# Shaping a nanobody against MoaE

The target is molybdenum cofactor biosynthesis protein MoaE from Candidatus Bathyarchaeota archaeon.

Target sequence: MEMPKACEEEKMLKAKVSYNLDNLGSLISELKKQTEEVGAIAIFVGAARGKRGDEKVLRLEYEAHEPLAIESIEKIIDDARAKHGIIDAIVQHRIGSVKVGEDIMYVLVASKHRAEAFQALPEIVERVKHEVPIWKKEVTEKRSYWVENV

Starting nanobody, numbered sequentially along the chain: EVQLVESGGGLVKPGGSLRLSCAASGFTFSIYIMAWFRQAPGKEREFVSAIYWNGYTSYADSVKGRFTISRDNAKNSLYLQMNSLRAEDTAVYYCAAQRNVKGPPSQPEFKDYWGQGTLVTVSS

This is the structural model for those sequences.
Amino acid sequence: MEMPKACEEEKMLKAKVSYNLDNLGSLISELKKQTEEVGAIAIFVGAARGKRGDEKVLRLEYEAHEPLAIESIEKIIDDARAKHGIIDAIVQHRIGSVKVGEDIMYVLVASKHRAEAFQALPEIVERVKHEVPIWKKEVTEKRSYWVENV
Amino acid sequence: EVQLVESGGGLVKPGGSLRLSCAASGFTFSIYIMAWFRQAPGKEREFVSAIYWNGYTSYADSVKGRFTISRDNAKNSLYLQMNSLRAEDTAVYYCAAQRNVKGPPSQPEFKDYWGQGTLVTVSS
């Protein structure tokens, strides 16, 4: 007797580089659906600030090499799983024009216990800012210029 | 000593084709982003195309569908196949190398190394 192949895997997108972020509550729910073992989720929200020194920032403009950015984020997540033993992570980053006060990026780290999430989260954030080809341009009242992330 | 040496420039009629080459030495070619820029007389140097170490590419809108960038990491060589050439493609073409992924390849200020250029003239 041959059993039917039962499996439709709806793959959760671990990496998203797009004009919009998904709803944060929905991302939290998706992480918890994978397993009953999630005991902690640590979250970083990057938001657009309105000042750089004394200059007023009007908006941020983000560009990316989208295929390579996604590939780089996926590697960062996989490395964090191997190093810190987290269950999973989600990284989403916007491209295009971002107004002051809007969210730019989300990083969510799901783990069994809080210690792993607290160790992995800042590492993932720093690697995204340094290793992923997503570029920020600040637009002020008088000029625009590309900014190295850090 | 880092060197980027372009070749393959010349005179060509509109609608014609040219293939540019860039021979690289003095650095680990296989881990760099490679790019072509061009500069027409009286104009600023402008981005043409870039290729990452793993083969991902990008192109200026003005050359998409006509130009193809490629690289051969075993030969430390970068190429630009230029088809359907137009008079506005006339420029000195430069090879450039960039290690840092946090600078857009389209921006000349993020390049670590530049070649001396090869002249392409598209004229009847």

All structures and binding outcomes here are computed predictions, not measurements.

## The CDR2 and CDR3 contacts

Is the binder's V101P variant a weaker or stronger partner for the target?

Prediction: Weaker, it appears. In CDR3, V101 rests against target E131 and makes a backbone hydrogen bond to target W135. The proline variant has no reliable pose to show what changes. The starting design remains the baseline, the best design so far.

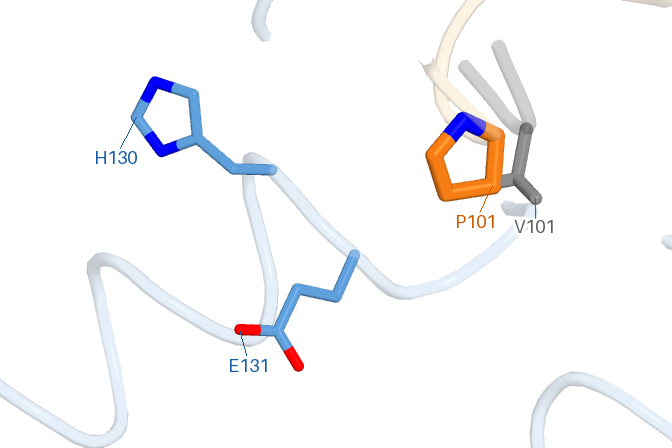
V101P beside target H130 and E131, with the old side chain gray, the new one orange and target residues blue. The close-ups each come from a single predicted structure, whose polar contacts are dashed; the text follows the consensus of the predictions, so the two can differ.

Does Y52A make this nanobody a weaker binder?

Prediction: Yes, far weaker. The ring of Y52, in CDR2, lies against target H65 and L68. Alanine removes that ring, probably leaving a gap, and the variant cannot be placed with confidence. The binder keeps Y52.

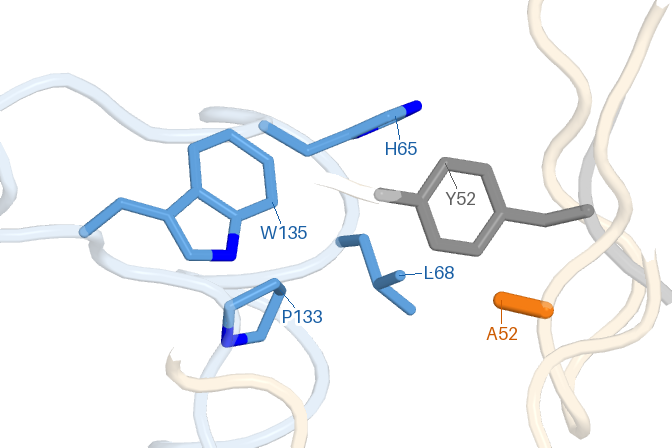
Y52A with target H65, L68, P133 and W135.

Assume I31T and N54R are introduced together. Is binding predicted to drop?

Prediction: No, it is predicted to rise, and both swaps enter the baseline. Position 31, in CDR1, makes no steady target contact either way. In CDR2, N54's hydrogen bond to target E71 becomes a salt bridge from the positively charged arginine. Binder Y56 also gains contact and a hydrogen bond with that glutamate, while binder K102 stops resting against target V132. Neither swap can take the credit alone.

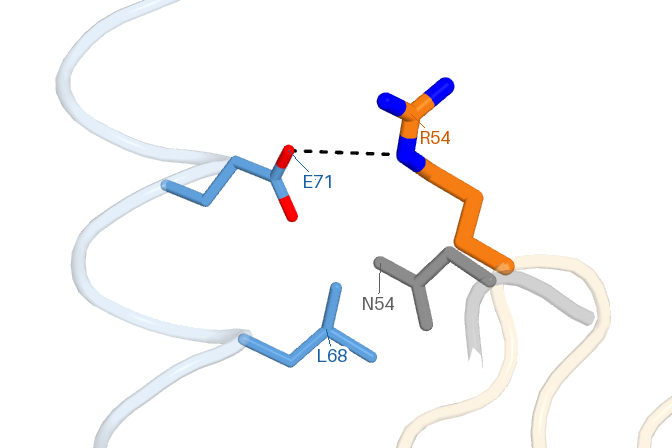
N54R with target L68 and E71.

Is the Y56F variant a weaker or stronger partner?

Prediction: Much weaker, it appears. Y56, in CDR2, covers target H65, P67, L68 and E71 and hydrogen-bonds to E71. Phenylalanine keeps the ring but yields no dependable pose, suggesting that the hydroxyl matters beside this acidic residue. Tyrosine stays.

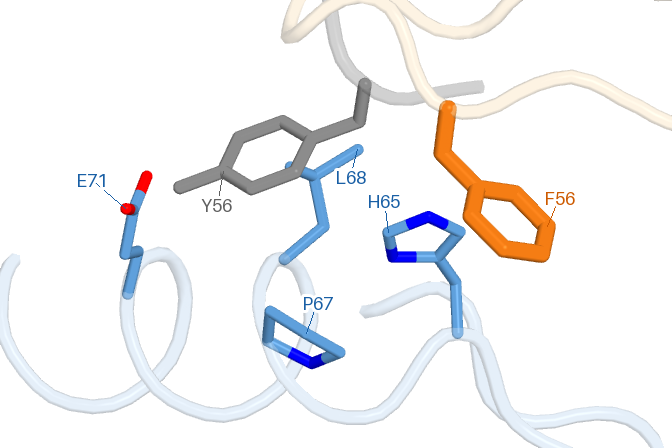
Y56F with target H65, P67, L68 and E71.

Does V101P weaken the binder that now carries T31 and R54?

Prediction: Yes, greatly. Valine still touches target E131 and bonds through the backbone to target W135, whereas proline again leaves the pose uncertain. Its rigid ring may suit this part of CDR3 poorly. The baseline holds.

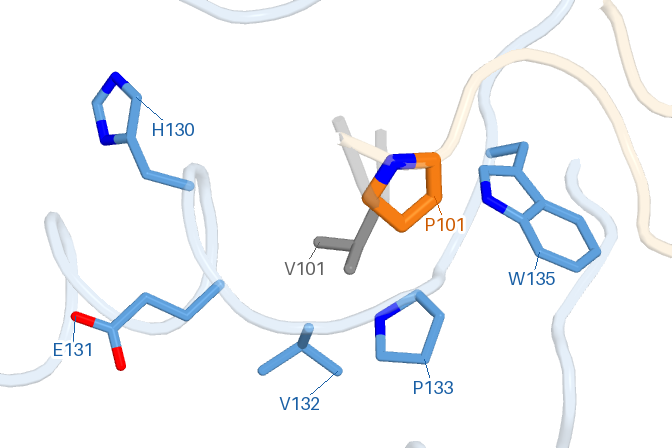
V101P laid onto the earlier design's pose, with target H130, E131, V132, P133 and W135.

## Around target E148, W135 and H65

Assume G103L is introduced. Is binding predicted to drop?

Prediction: No, it should rise, and L103 joins the baseline. Glycine at this CDR3 position only grazes target W135, while leucine reaches target E148, plausibly settling against the carbon portion of its side chain. Binder V101 gains contact with target P133, although binder Q107 loses target W146 and binder F110 loses target E148.

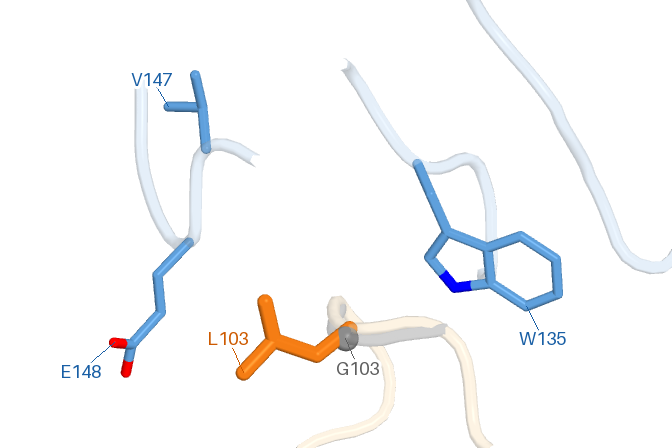
G103L with target W135, V147 and E148.

With L103 in the binder, is the V101P variant a weaker or stronger partner?

Prediction: Far weaker, it seems. This time the model retains the backbone hydrogen bond to target W135, but valine's contacts with target E131 and P133 disappear. That points to lost side-chain fit as a likely cause. Valine stays.

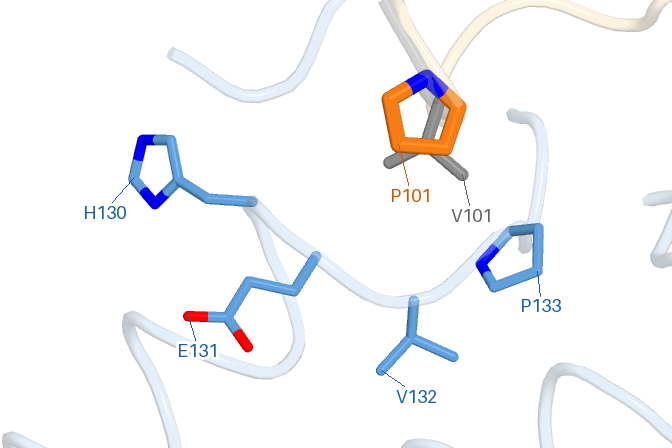
V101P with target H130, E131, V132 and P133.

Does T57D make the nanobody a weaker binder?

Prediction: No, a stronger one, and D57 is carried forward. Threonine and aspartate at this CDR2 position both make a backbone hydrogen bond to target H65. The swap adds a negative charge, but the contacts do not explain the gain.

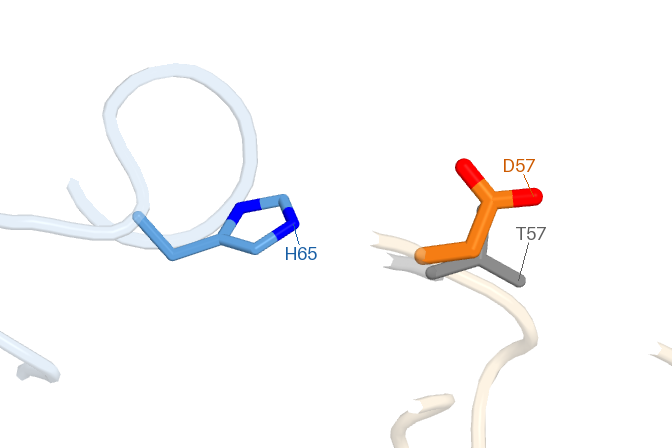
T57D beside target H65.

Assume V101P is introduced into the D57 baseline. Is binding predicted to drop?

Prediction: Yes, sharply. Proline again keeps the backbone bond to target W135 and gives up target E131 and P133. Neighbouring binder N100 also loses its hydrogen bond to target E148, so the disturbance may spread along CDR3. The swap is dropped.

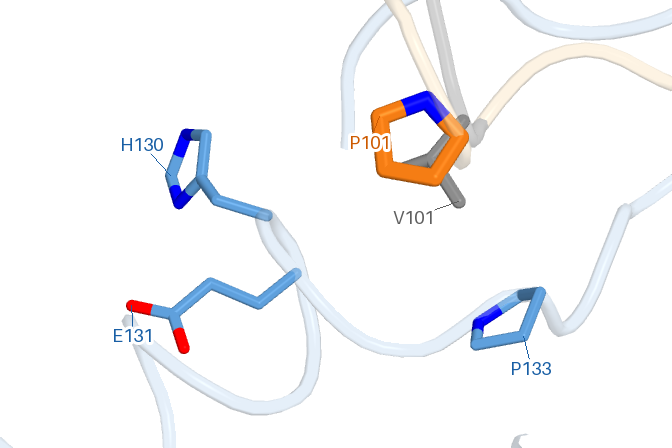
V101P with target H130, E131 and P133.

Is the variant combining Y56K and D57Q a weaker or stronger partner?

Prediction: Much weaker, apparently. In the baseline, binder Y56 spans target H65, P67, L68 and E71, and binder D57 bonds through the backbone to target H65. The variant has no trustworthy pose. Lysine may be a poor substitute for the broad ring, but the two effects cannot be separated. Neither swap is kept.

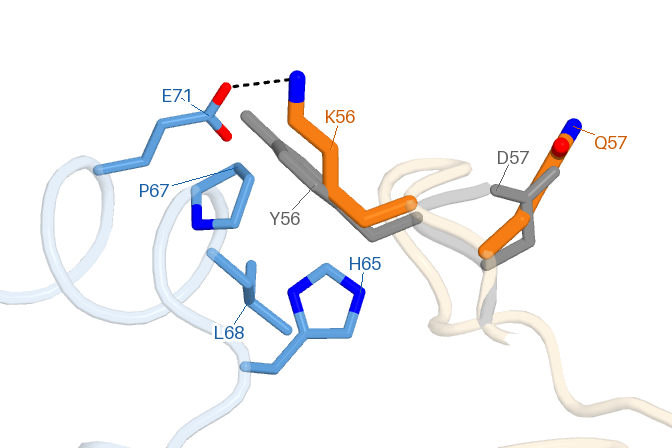
Y56K and D57Q with target H65, P67, L68 and E71.

Does V101T make this a weaker binder?

Prediction: Yes, far weaker. Threonine resembles valine in shape but trades a methyl for a hydroxyl. The backbone bond to target W135 survives, and binder K102 gains a hydrogen bond to the backbone of target K129, yet the contacts with target E131 and P133 vanish. Together with proline, this suggests a need for both valine's shape and its nonpolar surface. The baseline stands.

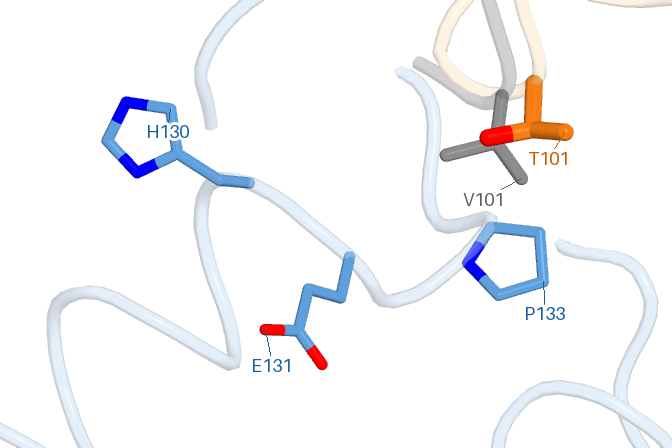
V101T with target H130, E131 and P133.

Assume D57E is introduced. Is binding predicted to drop?

Prediction: Yes, steeply. Glutamate keeps the charge and the backbone bond to target H65, and binder Q107 even regains contact with target W146. These contacts do not account for the loss, though charge alone seems insufficient at this position. Aspartate stays.

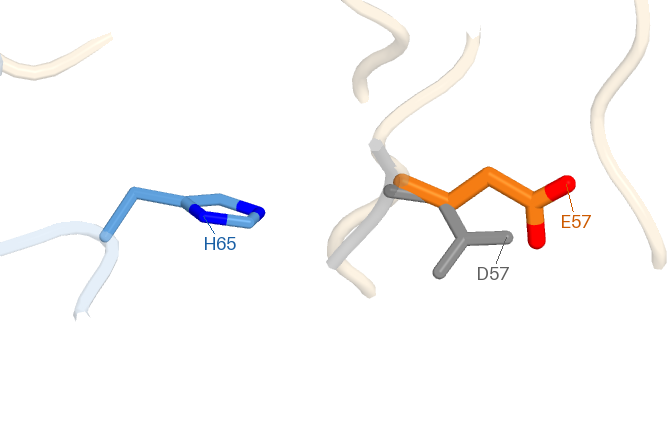
D57E beside target H65.

## Across the target's L68 helix and W135 strand

Is the Y52F variant a weaker or stronger partner?

Prediction: Stronger, it appears, and F52 enters the baseline. The ring keeps its contacts with target H65 and L68 and adds target W135. Shedding the hydroxyl probably lets it sit more comfortably against the largely nonpolar tryptophan.

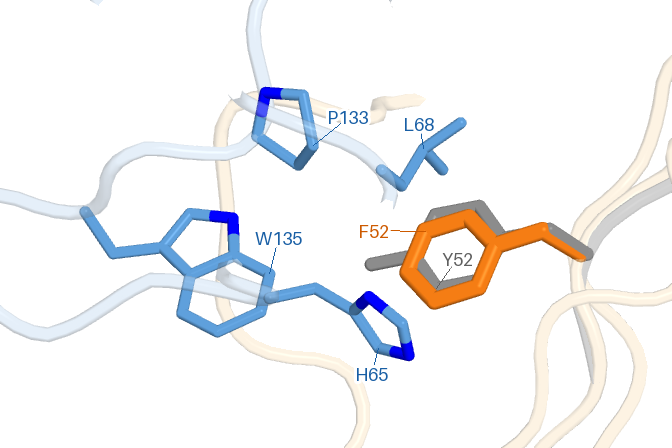
Y52F with target H65, L68, P133 and W135.

Does L103N make the nanobody a weaker binder?

Prediction: Yes, much weaker. Asparagine touches target E148 as leucine does, and binder K102 gains contact with target N149, so the contacts offer no clear explanation. Since leucine outperforms both glycine and asparagine, nonpolar bulk may be what counts. Leucine remains.

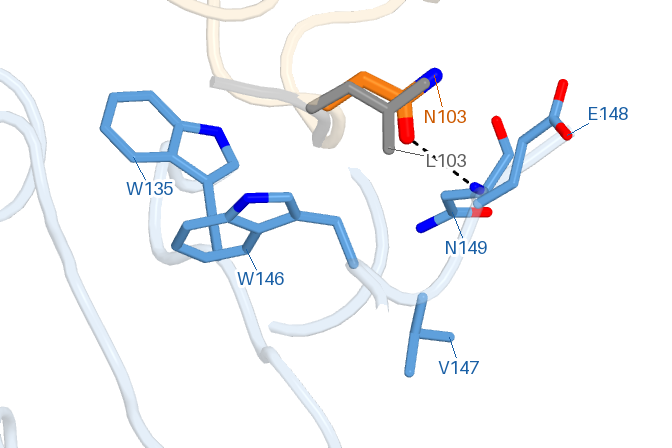
L103N with target W135, W146, V147, E148 and N149.

Assume N100Y is introduced. Is binding predicted to drop?

Prediction: Yes, by a wide margin. N100, in CDR3, sits against target E148 and hydrogen-bonds to it. The tyrosine variant cannot be positioned reliably, perhaps because its large ring does not fit where the compact amide does. Asparagine stays.

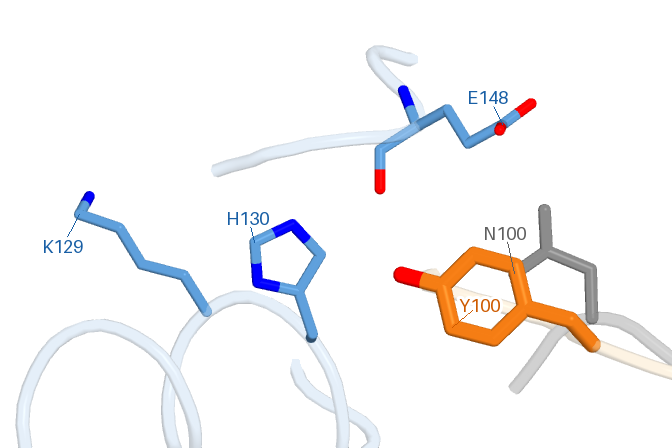
N100Y laid onto the earlier design's pose, with target K129, H130 and E148.

Is the variant combining F52Q and K102Y a weaker or stronger partner?

Prediction: Far weaker, it seems. One swap removes the CDR2 ring that meets target H65, L68 and W135. The other replaces a CDR3 lysine that lies along target K129 and H130 and hydrogen-bonds to the backbone of target V132 and I134. No convincing pose emerges, and either swap or both could be responsible. The baseline is unchanged.

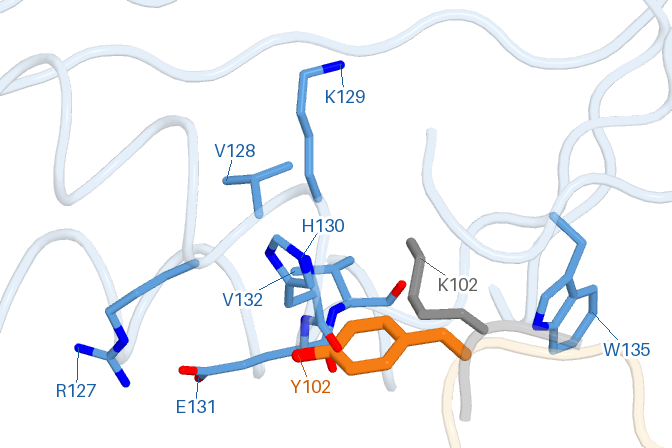
K102Y laid onto the earlier design's pose, with target R127 through V132 and W135.

Does R54S make this a weaker binder?

Prediction: No, binding is expected to stay about level. The salt bridge to target E71 goes and serine only brushes target L68, while binder F52 gains contact with target P133. The bridge therefore seems dispensable in this setting. With no clear gain, the baseline keeps R54.

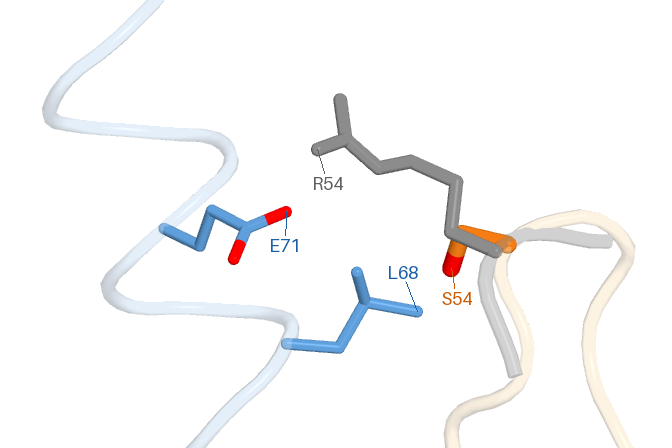
R54S with target L68 and E71.

## What MoaE wants from a binder

The best design carries I31T, Y52F, N54R, T57D and G103L. It is predicted to bind far better than the starting nanobody, and its interface is modelled with confidence.

Final sequence: EVQLVESGGGLVKPGGSLRLSCAASGFTFSTYIMAWFRQAPGKEREFVSAIFWRGYDSYADSVKGRFTISRDNAKNSLYLQMNSLRAEDTAVYYCAAQRNVKLPPSQPEFKDYWGQGTLVTVSS

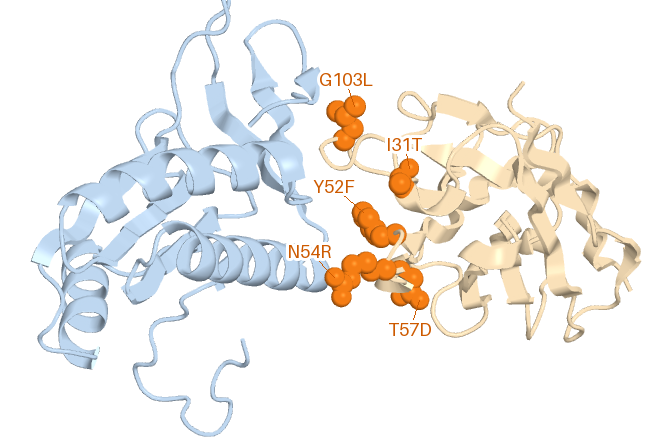
The final complex, with the target pale blue, the binder pale orange and side chains that differ from the start as orange spheres.

In the binder's CDR2, the predictions favor aromatic rings against target H65 and L68: phenylalanine at 52, which also reaches target W135, and tyrosine at 56, which hydrogen-bonds to target E71. They prefer aspartate at 57 to threonine or glutamate, for reasons the contacts leave open. Position 54 accepts arginine or serine.

In CDR3, they favor a compact amide at 100 and nonpolar leucine at 103, both against target E148, with valine at 101 against target E131 and P133. Binder K102 bonds to the target backbone, while binder P104, P105 and F110 together cover target W135 and W146, although none of these positions is tested alone.

The predictions argue against removing the ring at binder position 52 or the hydroxyl at 56, lengthening the acid at 57, and placing tyrosine at 100, proline or threonine at 101, or asparagine at 103.